Edits to a nanobody against a Flavobacteriaceae dihydroorotase

Target, dihydroorotase from Flavobacteriaceae (possibly a single domain): MKTTIFTLLMCCFLSFSNYSQIASDQVKVGDTFTIAKVKMDNYEHIKFPRKNFIIKRGGIATYQNIVNQKVEITSLEEKKDGKIEATIQLKNGKYFFKSHKYIKVNLDEALKEKELI

Starting nanobody: EVQLVESGGRLVRTGGSLRLSCAASGFTDDILSIGWFRQAPGKEREVVAAISLYLDWTTHASFVKGRFTISRDNAKNTVYLQMNSLKPEDTAVYYCAASKRSFVTKESDFLYWGQGTQVTVSS

Predicted structure:
Amino acid sequence: MKTTIFTLLMCCFLSFSNYSQIASDQVKVGDTFTIAKVKMDNYEHIKFPRKNFIIKRGGIATYQNIVNQKVEITSLEEKKDGKIEATIQLKNGKYFFKSHKYIKVNLDEALKEKELI
Amino acid sequence: EVQLVESGGRLVRTGGSLRLSCAASGFTDDILSIGWFRQAPGKEREVVAAISLYLDWTTHASFVKGRFTISRDNAKNTVYLQMNSLKPEDTAVYYCAASKRSFVTKESDFLYWGQGTQVTVSS
Repeated sequence: MKTTIFTLLMCCFLSFSNYSQIASDQVKVGDTFTIAKVKMDNYEHIKFPRKNFIIKRGGIATYQNIVNQKVEITSLEEKKDGKIEATIQLKNGKYFFKSHKYIKVNLDEALKEKELI
Repeated sequence: EVQLVESGGRLVRTGGSLRLSCAASGFTDDILSIGWFRQAPGKEREVVAAISLYLDWTTHASFVKGRFTISRDNAKNTVYLQMNSLKPEDTAVYYCAASKRSFVTKESDFLYWGQGTQVTVSS
């Protein structure tokens, strides 16, 4: 019973209406989180691009419009070390820094260190 | 150092329920999941259930599906195993274990082990 848990949430939930769909707090695709304020905007586990890559795409390298914003998980991937990497997007439909639609996150660590809340 | 302390094991009748607790202390920053294992006399130790501490992903062995539920409290450092509809074949020593992996399915994924708590289900 390995990665198939993700797929079993999709179609075999005959039980979700009758018995066994216990309210799940499982983090999954579509879940939302808030980007917390961290010291000096120094995020260790949300992999925001470096300033030069933001500017190269015509973006604005400021965290003012990112801190406290809601994000949605668009994908989850298990890494070789057994940790989970997520891809996130802004819930409001905008791009991070006006340049990047998607950002990668070391999800276990970001939640543990409260970079996402 | 990481310490795992199981509690709640006791004698119950067939069809009864029991809740086991696993309290973790001395927690290092790299522990990402906790699981329950059991070992009946003369049998190999087997995974019962596991939970990711920060993602709340759960796994349950097929032989306990629908009867046992792993969960954690709001503090995130205590994990429970709710055991319902108990059968005599559920009699075993139950172990709590911790892993540096978020998703786990086998004993070798777990690095730290508790001492175990005895569950006995009578006919």

The site on the target combines a loop at Asp25 to Val27, a strand-and-loop segment from Glu78 to Ile84, and a helix bearing Leu107, Asp108 and Lys112. Both chains are numbered sequentially, without an antibody scheme. Every structure and effect on binding here is a prediction model's presumably reasonable guess, and none is measured. Each design is compared with the current lead, the best so far, beginning with the starting nanobody.

1. What does D56G do in CDR2, where Asp56 only grazes the target's Asp25 and Gln26? The modelled interface improves, and this design becomes the current lead. Gly56 stays at the fringe of the same residues, while the pose shifts and binder Asp29 no longer sits near target Glu113. Less repulsion between acidic groups may help, as may glycine's backbone freedom.

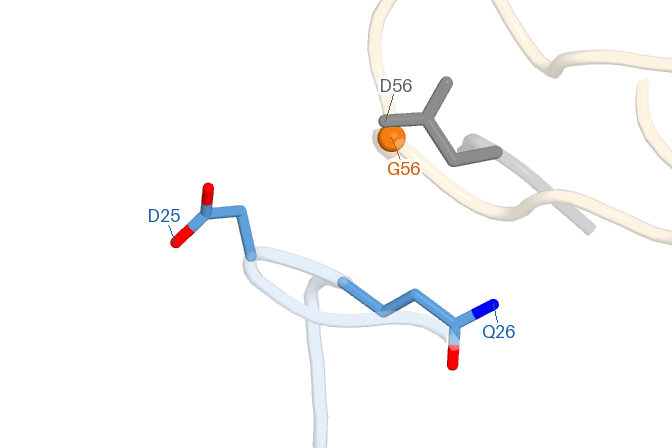
D56G, with the old side chain gray, the new residue orange, and target Asp25 and Gln26 blue. Dashes in these pictures mark polar contacts in a single prediction; only those that persist from model to model count as bonds in the text.

2. Arg101 in CDR3 hydrogen-bonds to the backbone of target Lys80 and rests against Gly82, so how does R101S fare? Predicted binding is greatly reduced. The model cannot place the nanobody with confidence; serine is presumably too short to make arginine's contacts.

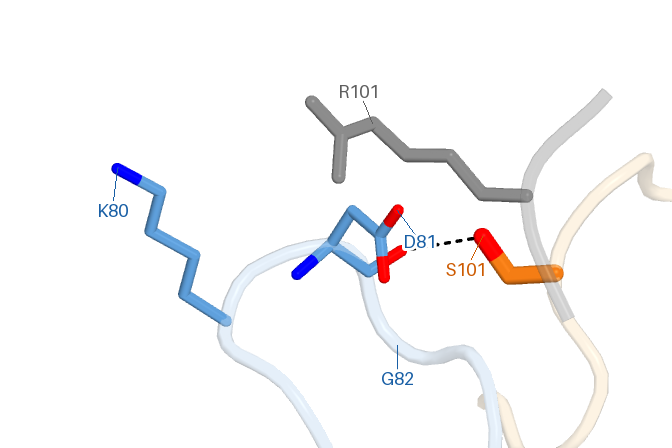
R101S beside target Lys80, Asp81 and Gly82.

3. What follows from Y54K, which replaces a CDR2 tyrosine lying against target Lys112? The calculation strongly disfavors it and finds no reliable pose. The edit probably removes useful aromatic packing while bringing one positive charge near another.

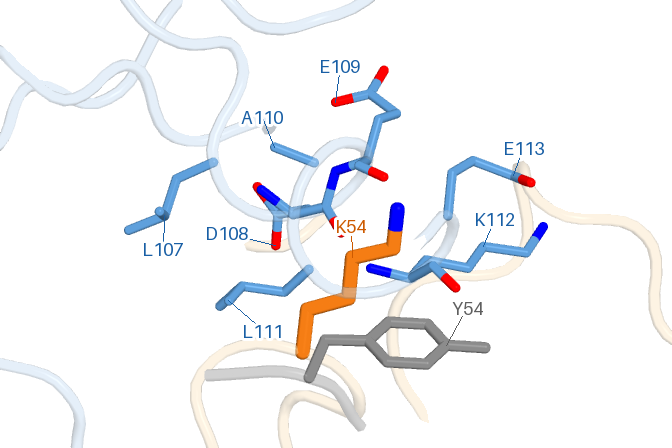
Y54K laid onto the earlier pose, with target residues Leu107 through Glu113.

4. Does S108E matter, given that the binder's Ser108, in CDR3, has no consistent contact with the target? Predicted binding is essentially unchanged, and the edit is not kept. The pose moves, but the glutamate also finds no lasting partner, which may be why its charge is tolerated.

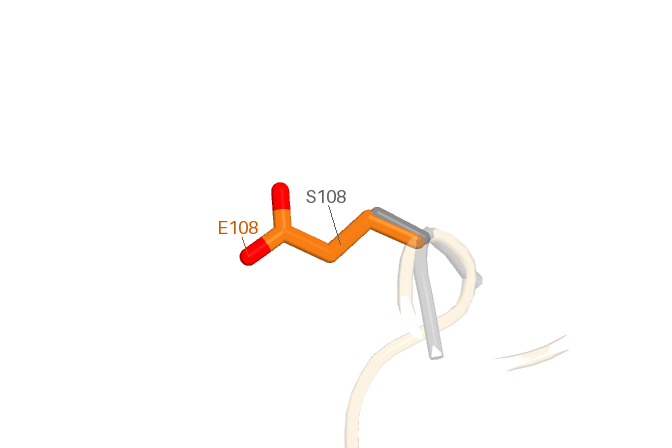
S108E, with the old binder laid onto the new pose and no target residue close enough to draw.

5. Ile34 in CDR1 also lacks a regular target contact, so what does I34M bring? This design is a better predicted binder and becomes the current lead. Met34 remains out of steady contact, but the pose adjusts and framework Arg72 forms a salt bridge with target Asp25. The effect seems indirect, perhaps through packing beneath the binding loops.

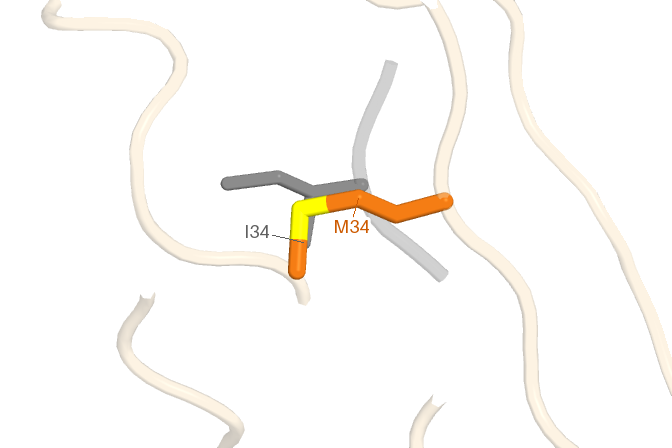
I34M, with no target residue close enough to draw.

6. How does R101S fare now that binder Arg101 pairs with target Glu78, hydrogen-bonds to the Lys80 backbone and lies against Asp81 and Gly82? The modelled interface deteriorates sharply. Ser101 bonds to the Asp81 backbone and still meets Gly82, which apparently cannot make up for arginine's reach and charge.

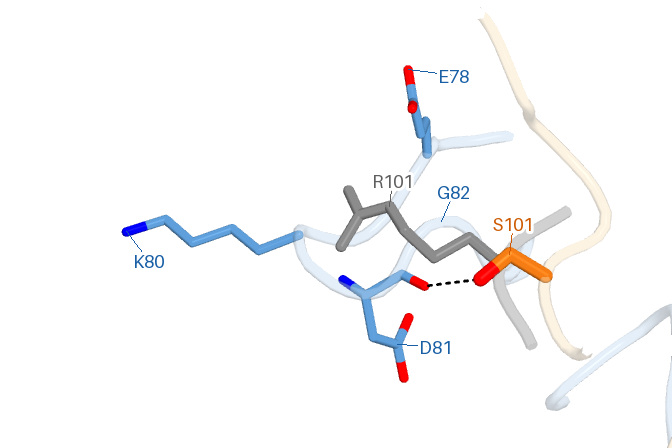
R101S with target Glu78, Lys80, Asp81 and Gly82.

7. What happens with T58M, at a CDR2 threonine that just brushes target Gln26? The edit is predicted to be harmless but offers no gain, so the current lead stands. In a shifted pose, Met58 skims target Gln21, Ala23 and Gln26, probably too lightly to bury much surface.

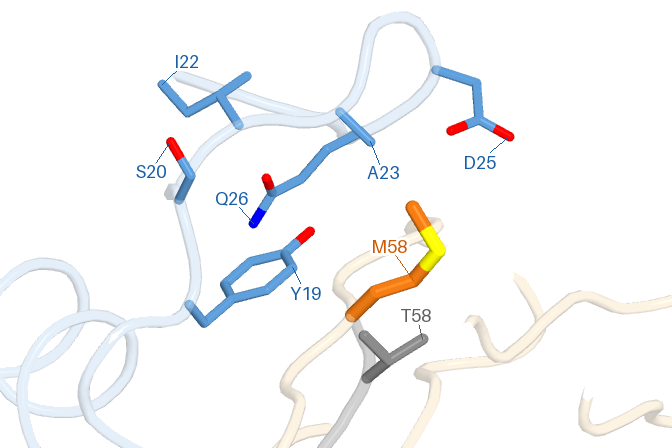
T58M near target residues including Ile22, Ala23, Asp25 and Gln26.

8. Ser52 in CDR2 makes slight contact with target Asp108; what is the effect of S52D? The design is a much poorer predicted binder. Asp52 puts a negative charge beside Asp108, and the binder loses both the Arg72 salt bridge and Arg101's bond to target Lys80. Repulsion between the carboxylates is a likely cause.

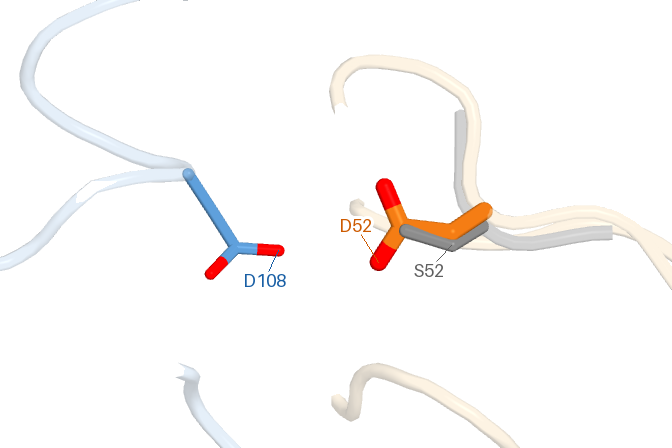
S52D beside target Asp108.

9. What comes of R101E, which reverses the charge of the arginine contacting target Glu78, Lys80, Asp81 and Gly82? It is strongly disfavored by the calculation. The pose changes, and Glu101 keeps only the packing against Asp81 and Gly82. An acid can replace neither the salt bridge nor the donated hydrogen bond, and probably suits this acidic patch poorly.

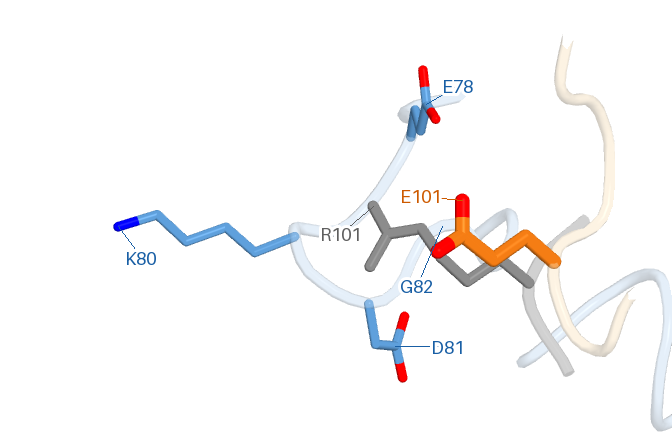
R101E with target Glu78, Lys80, Asp81 and Gly82.

10. Asp29 in CDR1 makes a backbone hydrogen bond to target Lys112, so what does D29T do? Predicted binding stays about the same, and Asp29 is retained. Thr29 makes the same bond despite a shift in pose, as expected of a contact that depends little on the side chain.

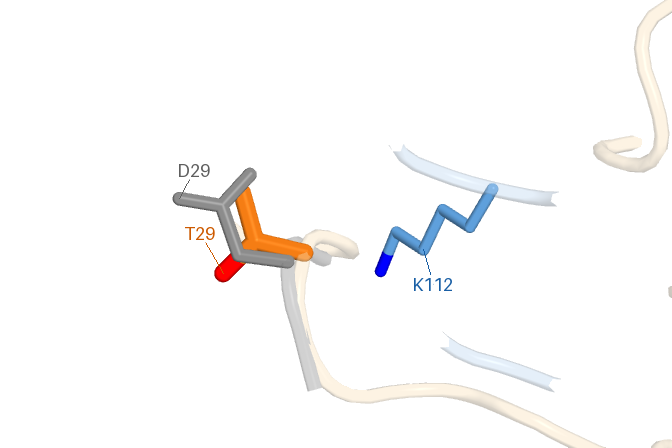
D29T beside target Lys112.

11. How does L55R fare in CDR2, where Leu55 pairs backbones with target Val27 and nestles among Val27, Ile84, Leu107 and Asp108? The edit is predicted to be very harmful. No dependable pose emerges, plausibly because a long, charged side chain fits badly in this largely hydrophobic spot.

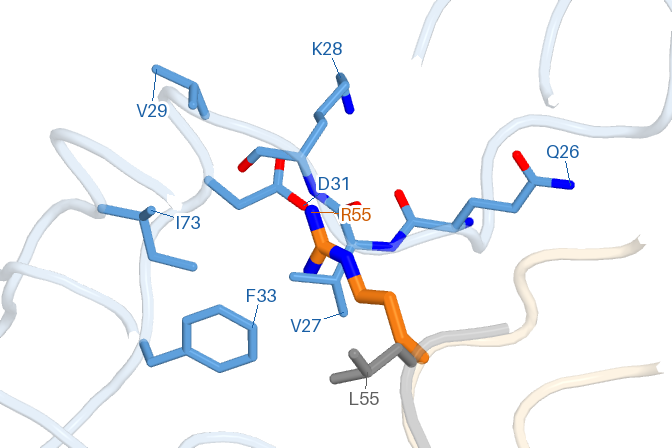
L55R laid onto the earlier pose, with target residues including Val27, Val29, Phe33 and Ile73.

12. What about R101Y, which puts a ring where arginine bonds to target Glu78 and Lys80 and touches Asp81 and Gly82? Predicted binding is reduced by a wide margin. Tyr101 lies against Asp81 and Gly82 but makes neither polar contact, suggesting that bulk alone is not enough.

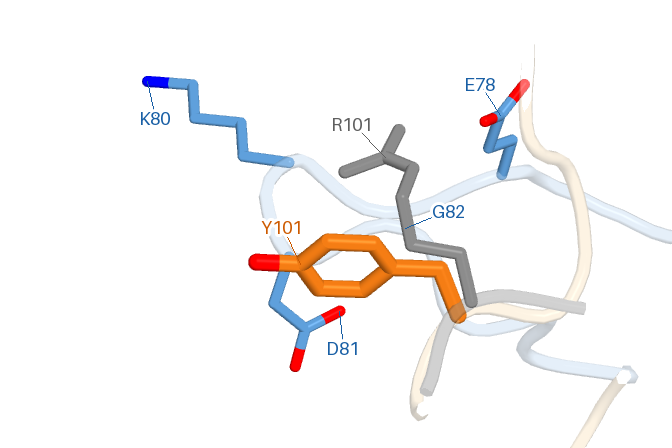
R101Y with target Glu78, Lys80, Asp81 and Gly82.

13. Does D29E make a difference, lengthening the CDR1 acid whose backbone bonds to target Lys112? The calculation has no clear preference, so the current lead remains. Glu29 preserves the bond, again suggesting that the backbone matters more here than the side chain.

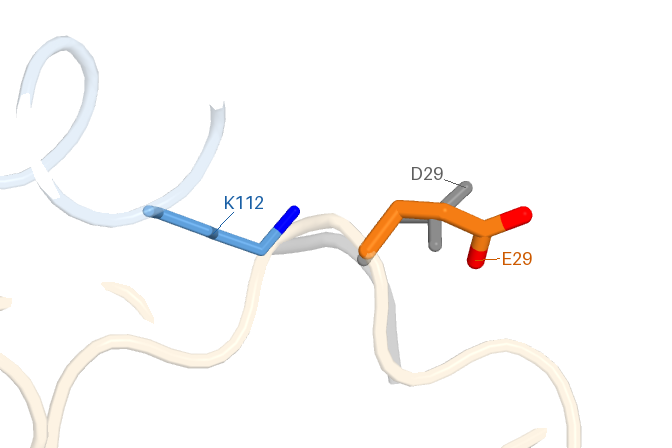
D29E beside target Lys112.

14. Leu32 in CDR1 sits against target Lys83 and Asp108; what does L32N change? The modelled interface deteriorates. Asn32 keeps the Asp108 contact and hydrogen-bonds to target Lys112, but leaves Lys83. In the altered pose, binder Trp57 and Phe103 reach target Ile5, while the Arg72 salt bridge and Arg101's bond to target Lys80 disappear. The new contacts apparently do not repay the loss of nonpolar packing.

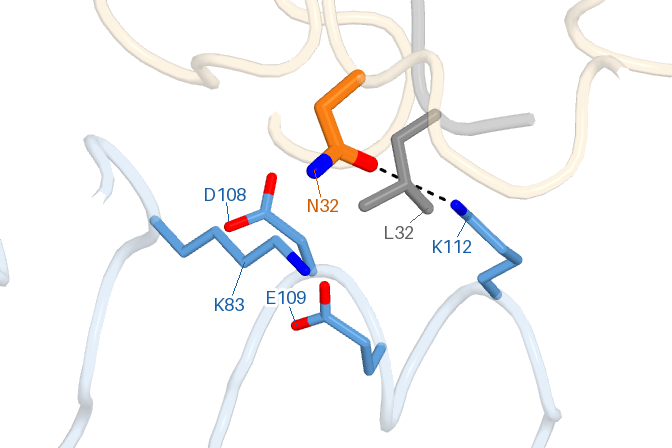
L32N among target Lys83, Asp108, Glu109 and Lys112.

15. What results from V104T, at a CDR3 valine with no persistent target contact? Predicted binding is improved, making this design the current lead. Thr104 has no steady contact either, but binder Tyr54 now meets target Asp108, and binder Ser102 touches Lys83 and bonds to the Ile84 backbone. The Arg72 salt bridge and Arg101's bond to target Lys80 are lost, so neither seems essential. Threonine may act by changing how CDR3 settles.

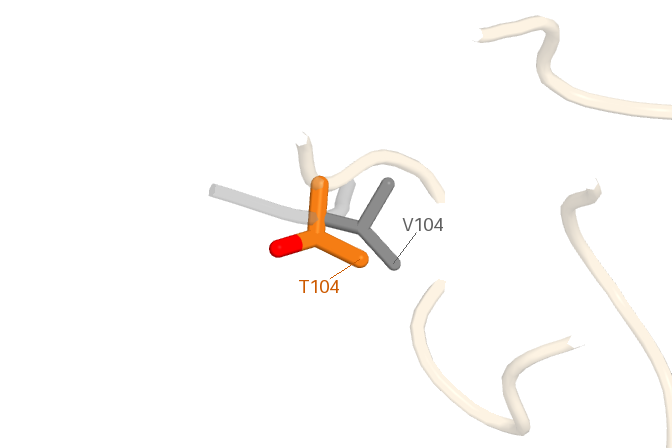
V104T, with no target residue close enough to draw.

16. Ser102 in CDR3 pairs backbones with target Gly82, touches Lys83 and Ile84, and hydrogen-bonds to Asp108 and the Ile84 backbone, so how does S102H fare? It gives a far poorer predicted binder, which the model cannot position reliably. Histidine is probably too large for the space where the small hydroxyl makes its bonds.

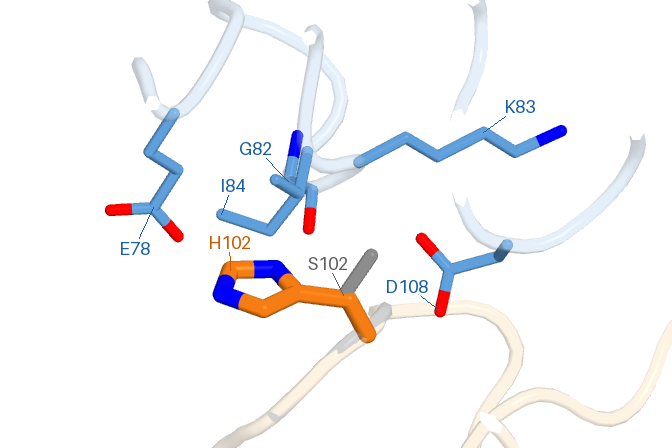
S102H laid onto the earlier pose, with target Glu78, Gly82, Lys83, Ile84 and Asp108.

17. What does L32V do, shortening the CDR1 leucine that rests on target Lys83 and Asp108? Predicted binding is roughly unchanged, and Leu32 stays. Val32 keeps both contacts, so a smaller nonpolar residue seems sufficient. As the pose shifts, binder Thr28 and Lys100 gain backbone bonds to target Lys112 and Lys83 respectively, perhaps offsetting the loss of Tyr54's contact with Asp108 and Ser102's bond to Ile84.

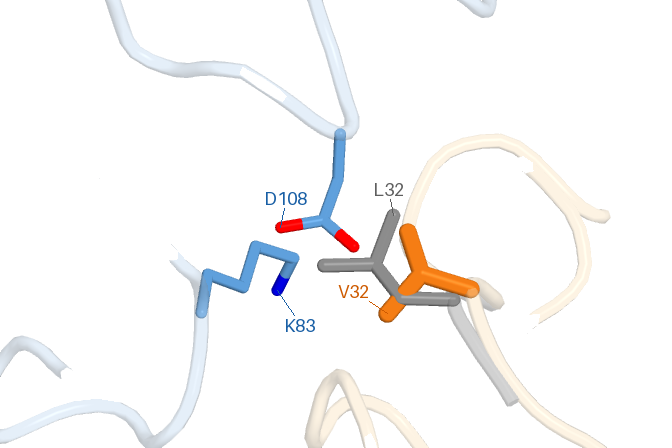
L32V with target Lys83 and Asp108, the old binder laid onto the new pose.

18. How does S52R fare, placing a positive charge at the CDR2 serine that lightly touches target Asp108? The calculation disfavors it heavily. Arg52 forms a salt bridge with target Glu78 instead, and the pose moves. Binder Tyr54 leaves Asp108, Arg101 leaves Gly82, and Ser102 loses its bond to Ile84. Making room for arginine probably costs more than the new pair provides.

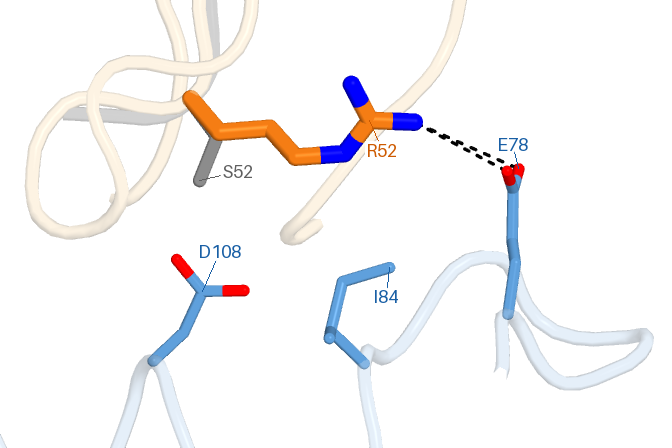
S52R with target Glu78, Ile84 and Asp108, the old binder laid onto the new pose.

The best design overall is D56G+I34M+V104T, a far better predicted binder than the start, with a confidently modelled interface.

Its sequence: EVQLVESGGRLVRTGGSLRLSCAASGFTDDILSMGWFRQAPGKEREVVAAISLYLGWTTHASFVKGRFTISRDNAKNTVYLQMNSLKPEDTAVYYCAASKRSFTTKESDFLYWGQGTQVTVSS

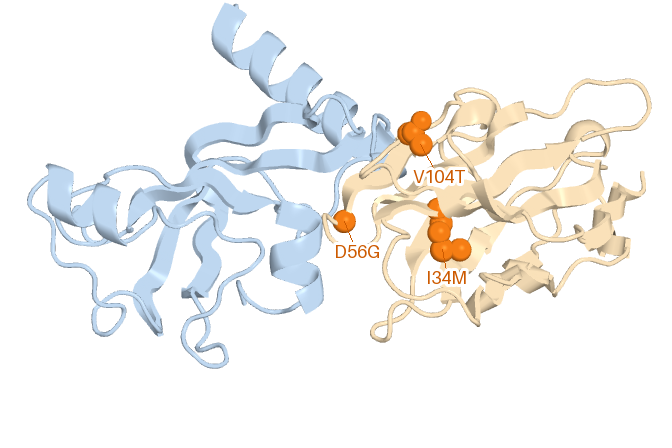
The final complex, with the target pale blue, the binder pale orange, and D56G+I34M+V104T as orange spheres.

For this target, the predictions favor an interface carried mainly by CDR2 and CDR3. In CDR2 they favor aromatic Tyr54 against target Asp108 and Lys112, and hydrophobic Leu55 among target Val27, Ile84 and Leu107. Binder Trp57 adds contacts with Gln26, Val27 and Ile84, although no edit tests it. In CDR3 they favor long, positive Arg101 near target Glu78 and small, hydrogen-bonding Ser102 between target Gly82, Ile84 and Asp108. In CDR1, position 32 does best with a nonpolar residue, leucine or valine, while position 29 bonds through its backbone and accepts aspartate, glutamate or threonine.

Around these contacts, the calculation prefers Gly56, Met34 and Thr104 in the binder, probably for indirect reasons, since they touch the target little or not at all. It disfavors lysine at 54, arginine at 55, histidine at 102, asparagine at 32, and serine, glutamate or tyrosine at 101. At 52 it favors small, neutral serine over a larger residue of either charge, even one that gains a salt bridge.